# Editing a nanobody against a Methanobrevibacter DUF3194 domain-containing protein

The target, a DUF3194 domain-containing protein from Methanobrevibacter: MSKLKKLSDEDLSIISNEFGLILEKEVSKVISTKELEDLDLDITLIYENDQLDVDVDLGVLPDKLSNITEKSLDIAIDEAYLRFDSFIDDNYRV

The starting nanobody, numbered sequentially along its chain: QVQLVESGGGLVQPGRSLRLSCAASGYISDDTPMAWYRQAPGKQRELVASIVSRSITVYADSVKGRFTISRDNGKNTVYLQMNSLKPEDTAVYYCNVDQLKYWGQGTQVTVSS

Backbone model:
Amino acid sequence: MSKLKKLSDEDLSIISNEFGLILEKEVSKVISTKELEDLDLDITLIYENDQLDVDVDLGVLPDKLSNITEKSLDIAIDEAYLRFDSFIDDNYRV
Amino acid sequence: QVQLVESGGGLVQPGRSLRLSCAASGYISDDTPMAWYRQAPGKQRELVASIVSRSITVYADSVKGRFTISRDNGKNTVYLQMNSLKPEDTAVYYCNVDQLKYWGQGTQVTVSS
Repeated sequence: MSKLKKLSDEDLSIISNEFGLILEKEVSKVISTKELEDLDLDITLIYENDQLDVDVDLGVLPDKLSNITEKSLDIAIDEAYLRFDSFIDDNYRV
Repeated sequence: QVQLVESGGGLVQPGRSLRLSCAASGYISDDTPMAWYRQAPGKQRELVASIVSRSITVYADSVKGRFTISRDNGKNTVYLQMNSLKPEDTAVYYCNVDQLKYWGQGTQVTVSS
């Protein structure tokens, strides 16, 4: 079983930026640029005990979204996690 | 070429707030990531918060809900609002622009009774 390598501050910077770009790309598939400008997407990066976790929070706007739009965003976030897992597997597992 | 100057650090009691500023000289596009890192004595430098793209921010778990990163593109300035400060937040805070490329000199934040 491959393990996550020990991550430096350089690694975490690259990883956080890459997740942000992946998330923006997937979200943009399901909402317009105008709708995206109205969102706050907060990523929480957790690196403890050689484990990396990433959490996405929609910030303060979820009550203003329709149920259909919110469901589409959840799907996009799930896709972003899948793409991110592949990125980590390719570059940061030993 | 970009030069960065941090300000706003200091000595504060636990539970208080500080606001850090980082002014950049030169052109910074709206898409260039801006971030705050910190380094405590004897520890590696760690990410605190980053504006990665136009709508996406990243926070370390230890500061989520207490710290807020923001930027003023008209002033080429990134801010870190630090609320509910704890002794564990004691560190030198560094401004970073363009994913580890440009660094400020650091500003000391000390949280102590």

All structures and binding effects described here are computed predictions, not measurements.

## Round 1: Ile56Phe

Ile56, in the binder's CDR2, lies against target Gly20, Leu23, Glu24, Leu41 and Ile43. Once Phe replaces it, the binder is predicted to hold the target more loosely. The ring reaches target Val27 and Leu36 but leaves Gly20 and Ile43, suggesting that it sits less well in this largely hydrophobic pocket between helix and strand.

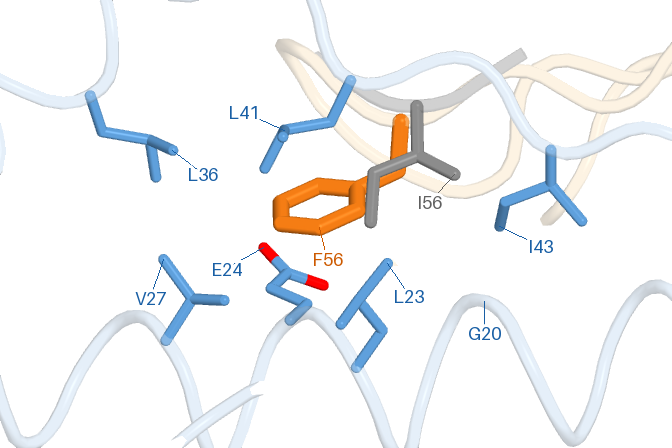
Ile56Phe near target Leu23, Val27 and Leu41, with the old side chain gray, the new one orange and target residues blue. The close-ups each come from a single predicted structure, whose polar contacts are dashed; the description keeps to bonds found in a majority of the models.

## Round 2: Ile56His

His takes the place of the same Ile56, beside target Leu23, Leu41 and Ile43. Relative to the working design, still the starting sequence, this seems to strongly disfavor complex formation in the model. No reliable placement emerges, perhaps because a polar ring is costly to bury among aliphatic side chains.

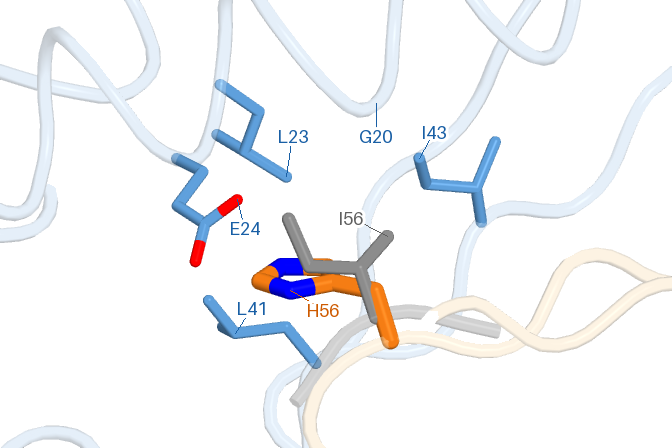
Ile56His laid onto the earlier design's pose, with target Leu23, Leu41 and Ile43.

## Round 3: Tyr59Asn

Binder Tyr59, in CDR2, makes backbone hydrogen bonds with Ile43 and Leu45 on a target strand. With Asn here, predicted affinity roughly matches the working design, and Tyr stays. The backbone pairing survives and Asn hydrogen-bonds to target Asp42, a gain possibly offset by losing the bond from binder Ser53 to target Glu24.

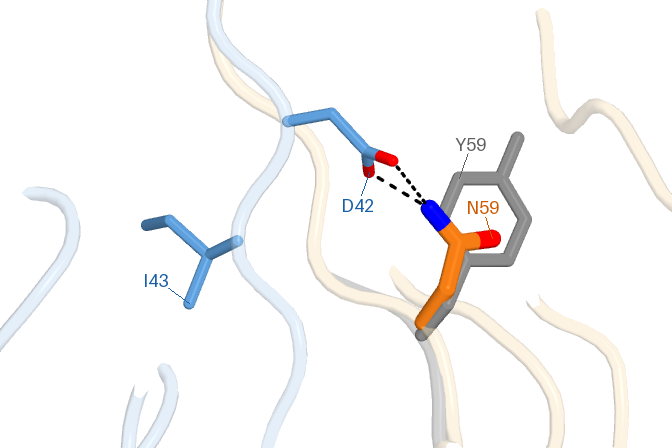
Tyr59Asn beside target Asp42 and Ile43.

## Round 4: Ser53Tyr

Ser53, in the binder's CDR2, touches and hydrogen-bonds to Glu24 on the target helix. With Ser53Tyr, the modelled association seems to hold, and the edit is not kept. The ring rests against target Leu21 and Glu24, which may compensate for the lost hydrogen bond and some contacts shed by binder Ser55 and Lys64.

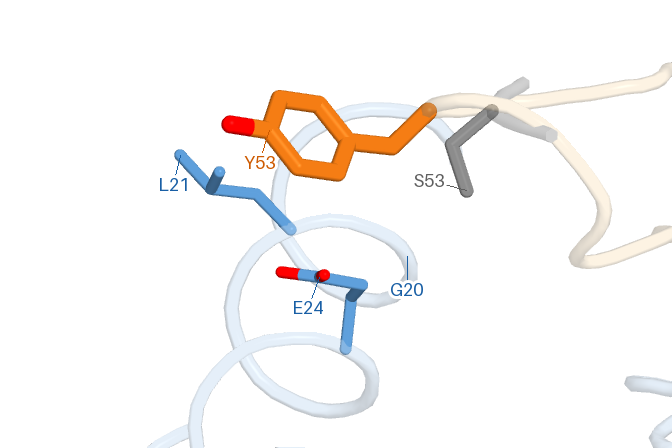
Ser53Tyr with target Gly20, Leu21 and Glu24.

## Round 5: Tyr59His

Back at binder Tyr59, the contacts are backbone bonds to target Ile43 and Leu45. Once His is adopted, the binder is predicted to bind more tightly, and this becomes the working design. His keeps the Ile43 bond, loses that to Leu45, and both hydrogen-bonds to and lies against target Asp42. Asn offered a hydrogen bond without benefit, so the ring's added contact may be what matters, although contacts also shift elsewhere.

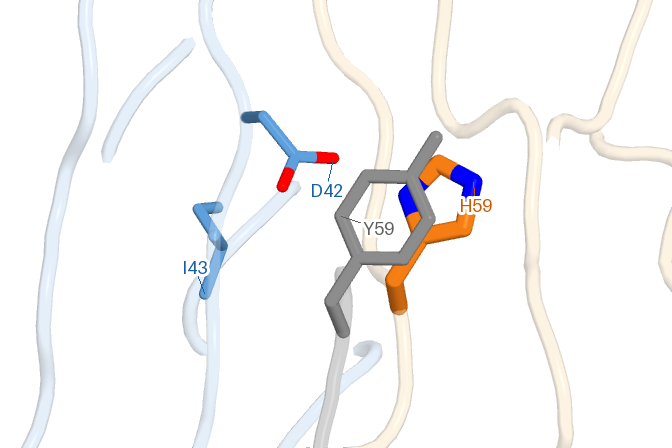
Tyr59His alongside target Asp42 and Ile43.

## Round 6: Ser53Asp

In the new working design, binder Ser53 still hydrogen-bonds to target Glu24. Asp here is predicted to strongly disfavor complex formation. It trades that bond for a carboxylate close to another carboxylate. Since the much larger Tyr was tolerated, charge repulsion is the likely cause.

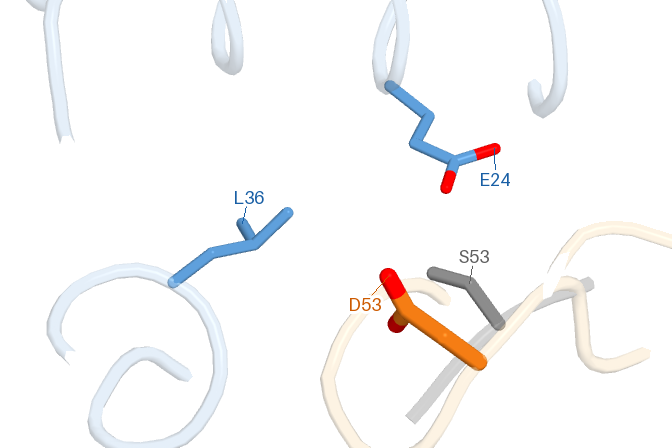
Ser53Asp with target Glu24 and Leu36.

## Round 7: Ile56Arg

Binder Ile56 now touches target Leu23, Glu24, Leu41 and Ile43. For the Arg variant, predicted affinity falls far below that of the working design, and the model cannot settle on a binding mode. Glu24 might look like a salt-bridge partner, but a long, charged side chain probably cannot be accommodated among the pocket's hydrophobic residues.

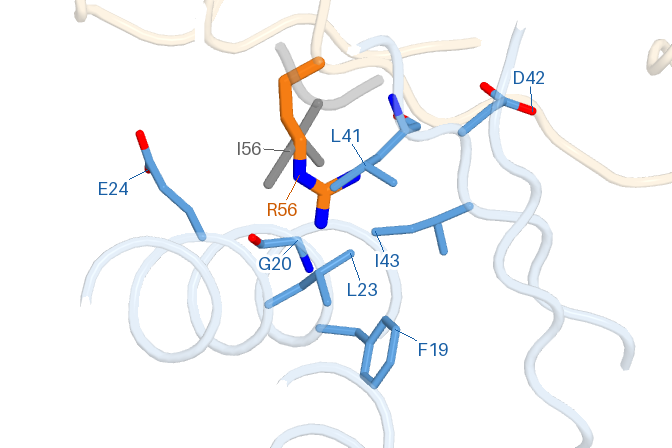
Ile56Arg laid onto the earlier design's pose, with target Leu23, Glu24, Leu41 and Ile43.

## Round 8: Val58Met

Val58, in the binder's CDR2, sits against target Ser16 and Ile43. With Val58Met, the modelled association seems to deteriorate. Met keeps those contacts and extends to target Leu45, so lost packing at this position is not the explanation. The compact, β-branched Val may better support the binder's pairing with the target strand.

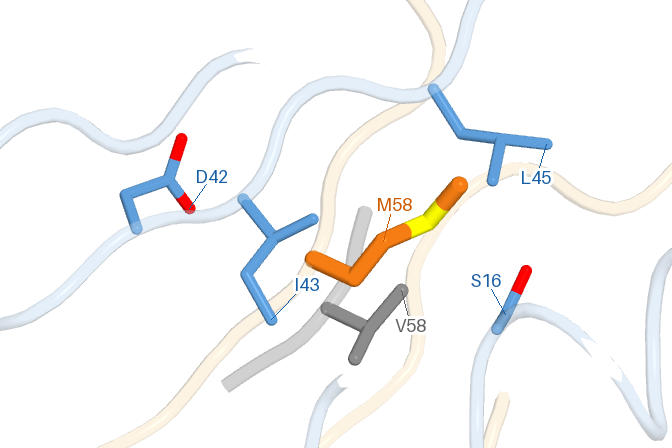
Val58Met among target Ser16, Ile43 and Leu45.

## Round 9: Val52Phe

Val52, in the binder's CDR2, covers Gly20 and Leu21 on the target helix. Once Phe is in place, the binder is expected to bind about as before, so Val stays. The ring adds contact with target Asn17, while binder Ser53 loses its bond to target Glu24. Gly20 has no side chain, which probably leaves room for some extra bulk.

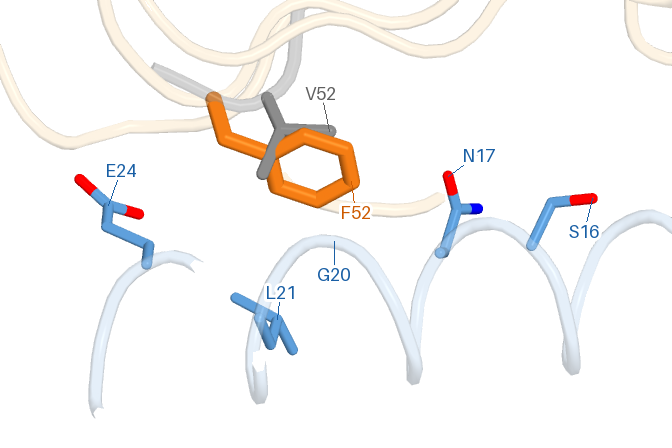
Val52Phe over target Asn17, Gly20 and Leu21.

## Round 10: Ile56Gly

This edit removes the binder side chain that meets target Leu23, Glu24, Leu41 and Ile43. Relative to the working design, it is predicted to disfavor the complex heavily. Gly only grazes target Leu41. An emptied pocket, and perhaps a more flexible loop, apparently outweigh a new salt bridge from binder Arg54 to target Glu24.

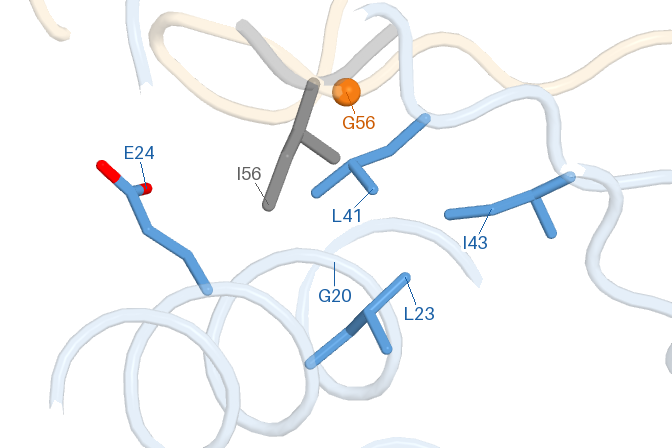
Ile56Gly with target Leu23, Glu24, Leu41 and Ile43.

## Round 11: Val52Trp

Trp replaces binder Val52 over target Gly20 and Leu21. Predicted affinity drops sharply against the working design. Trp touches target Asn17, Gly20 and Leu21, just as Phe did, so the contacts do not explain the difference. The indole may simply be too large to sit comfortably against the helix.

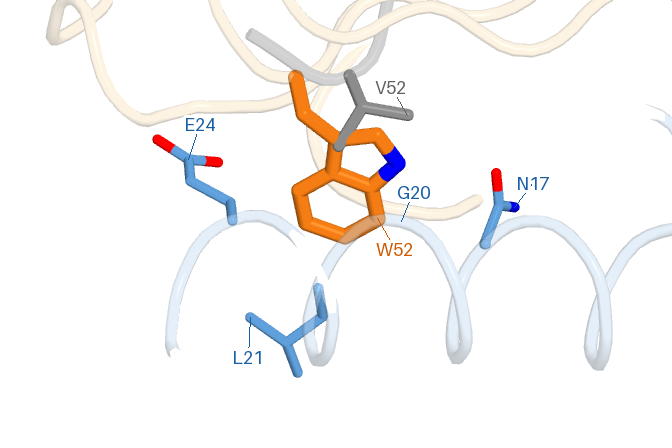
Val52Trp over target Asn17, Gly20 and Leu21.

## Round 12: Ile56Thr

Thr is β-branched like binder Ile56, which contacts target Leu23, Glu24, Leu41 and Ile43. With Ile56Thr, the predicted association weakens. Thr touches target Gly20, Leu41 and Ile43 but no longer reaches Leu23 or Glu24. It probably underfills the pocket while bringing a hydroxyl into greasy surroundings.

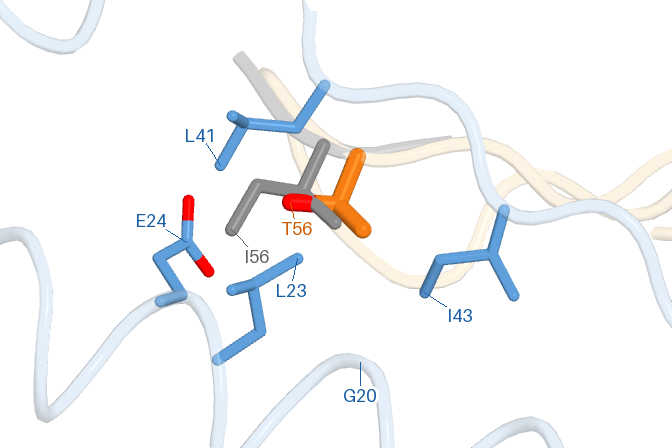
Ile56Thr near target Gly20, Leu41 and Ile43.

## Round 13: Val52Ile

Ile adds one carbon to binder Val52, which rests on target Gly20 and Leu21. Once it is adopted, the binder is predicted to grip the target more tightly, and Ile52 joins His59 in the working design. It reaches target Asn17, though binder Ser53 loses its bond to target Glu24. Phe and Trp did the same, so the advantage plausibly lies in covering the helix without their bulk.

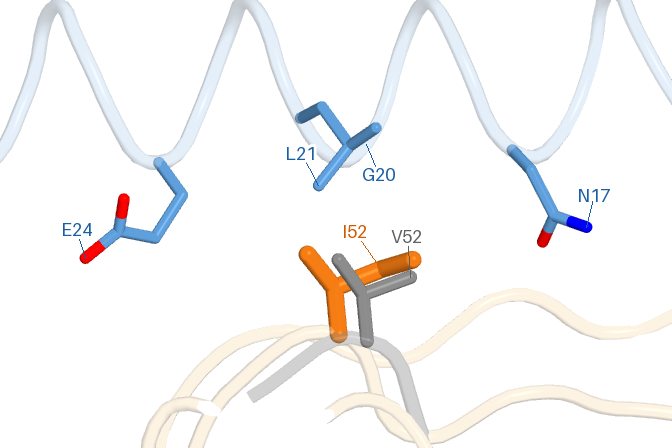
Val52Ile over target Asn17, Gly20 and Leu21.

## Round 14: Ile56Leu

With Ile52 in place, binder Ile56 touches target Leu23, Glu24 and Leu41. Its isomer Leu seems to disfavor complex formation in the model. Leu keeps these partners and adds target Gly20 and Ile43, so the contacts do not account for the loss. The position of the branch may matter, either for fit or for the loop's conformation.

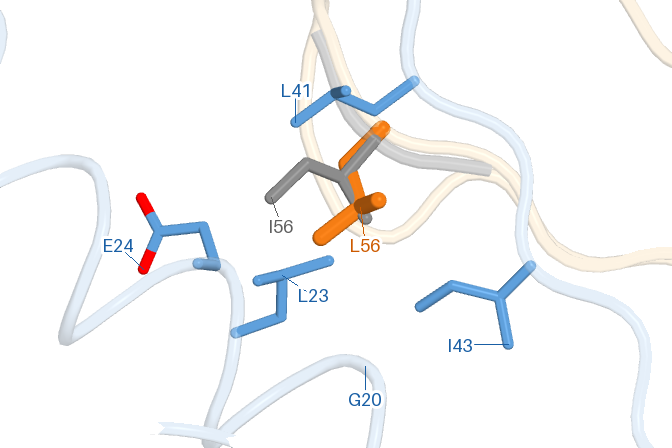
Ile56Leu among target Gly20, Leu23, Glu24, Leu41 and Ile43.

## Round 15: His59Asp

Binder His59 lies against target Asp42, hydrogen-bonds to it, and pairs through its backbone with target Ile43. For the Asp variant, computed affinity is far lower than for the working design. The backbone bond remains, but the side chain now puts a negative charge beside Asp42. The similarly sized, neutral Asn was tolerated in place of Tyr, which points to repulsion.

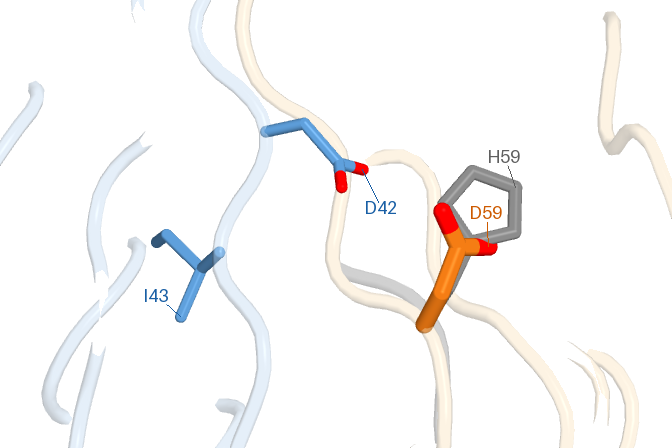
His59Asp beside target Asp42 and Ile43.

## Round 16: Pro33Arg

Pro33, in the binder's CDR1, makes no consistent contact with the target. With Pro33Arg, the modelled association deteriorates badly. Arg touches target Asn17 but finds no salt bridge, while binder Tyr37 loses its hydrogen bond to Asn17 and binder Leu47 its backbone bond to target Ser13. An unpaired charge may be disturbing this polar patch.

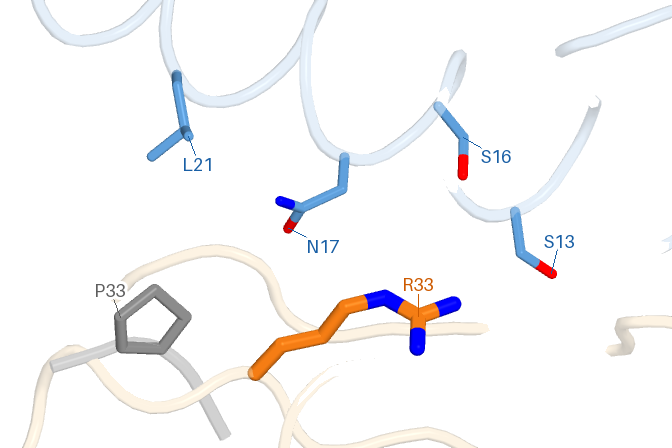
Pro33Arg near target Ser13, Ser16, Asn17 and Leu21.

## Round 17: Pro33Tyr

Tyr replaces the same binder Pro33, which has no steady partner on the target. Once it is adopted, the binder is predicted to bind more tightly, and the edit is kept. Tyr lies against target Asn17 and hydrogen-bonds to it, leaving the other contacts intact. A neutral ring with a hydroxyl seems to suit this amide better than Arg does.

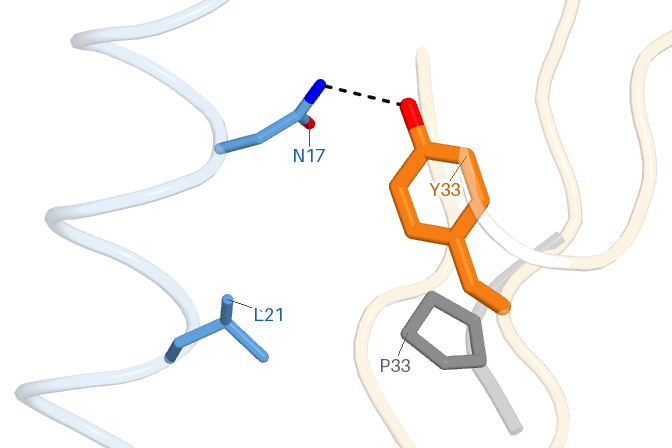
Pro33Tyr with target Asn17 and Leu21.

## The final design

The best design carries Pro33Tyr + Val52Ile + Tyr59His. It is predicted to bind far better than the starting nanobody, with a confidently modelled interface.

Its sequence: QVQLVESGGGLVQPGRSLRLSCAASGYISDDTYMAWYRQAPGKQRELVASIISRSITVHADSVKGRFTISRDNGKNTVYLQMNSLKPEDTAVYYCNVDQLKYWGQGTQVTVSS

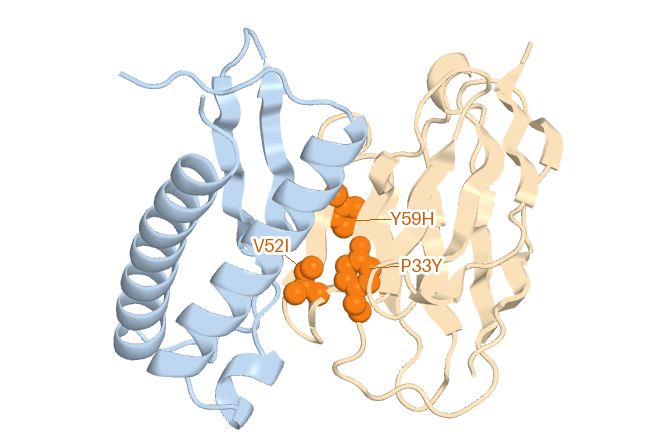
The final complex, with the target pale blue, the binder pale orange and the side chains of Tyr33, Ile52 and His59 as orange spheres.

## What this target wants from a binder

The predictions favor a CDR2 that pairs with the target's strand while covering the neighboring helix. Binder Ser55, Thr57 and His59 make backbone bonds to target Leu41 and Ile43, and framework Lys64, never edited here, forms salt bridges with target Asp55 and Asp57.

Among the side chains, binder position 56 looks the most demanding: Ile, against target Leu23, Glu24 and Leu41, outperforms every replacement tried, even Leu. Position 52 favors a medium aliphatic residue over target Gly20 and Leu21, and position 58 prefers Val to Met. At the polar sites, the models favor rings that can both make close contact and hydrogen-bond, with binder His59 at target Asp42 and binder Tyr33 at target Asn17.

They disfavor acidic residues at binder positions 53 and 59, which face target Glu24 and Asp42. Yet positive charge is no general remedy on this acidic target, as Arg fares very poorly at both 33 and 56. They also argue against Trp at 52 and against small, polar or aromatic residues at 56. Throughout, touching more of the target appears to help only when the side chain's shape and chemistry suit the site.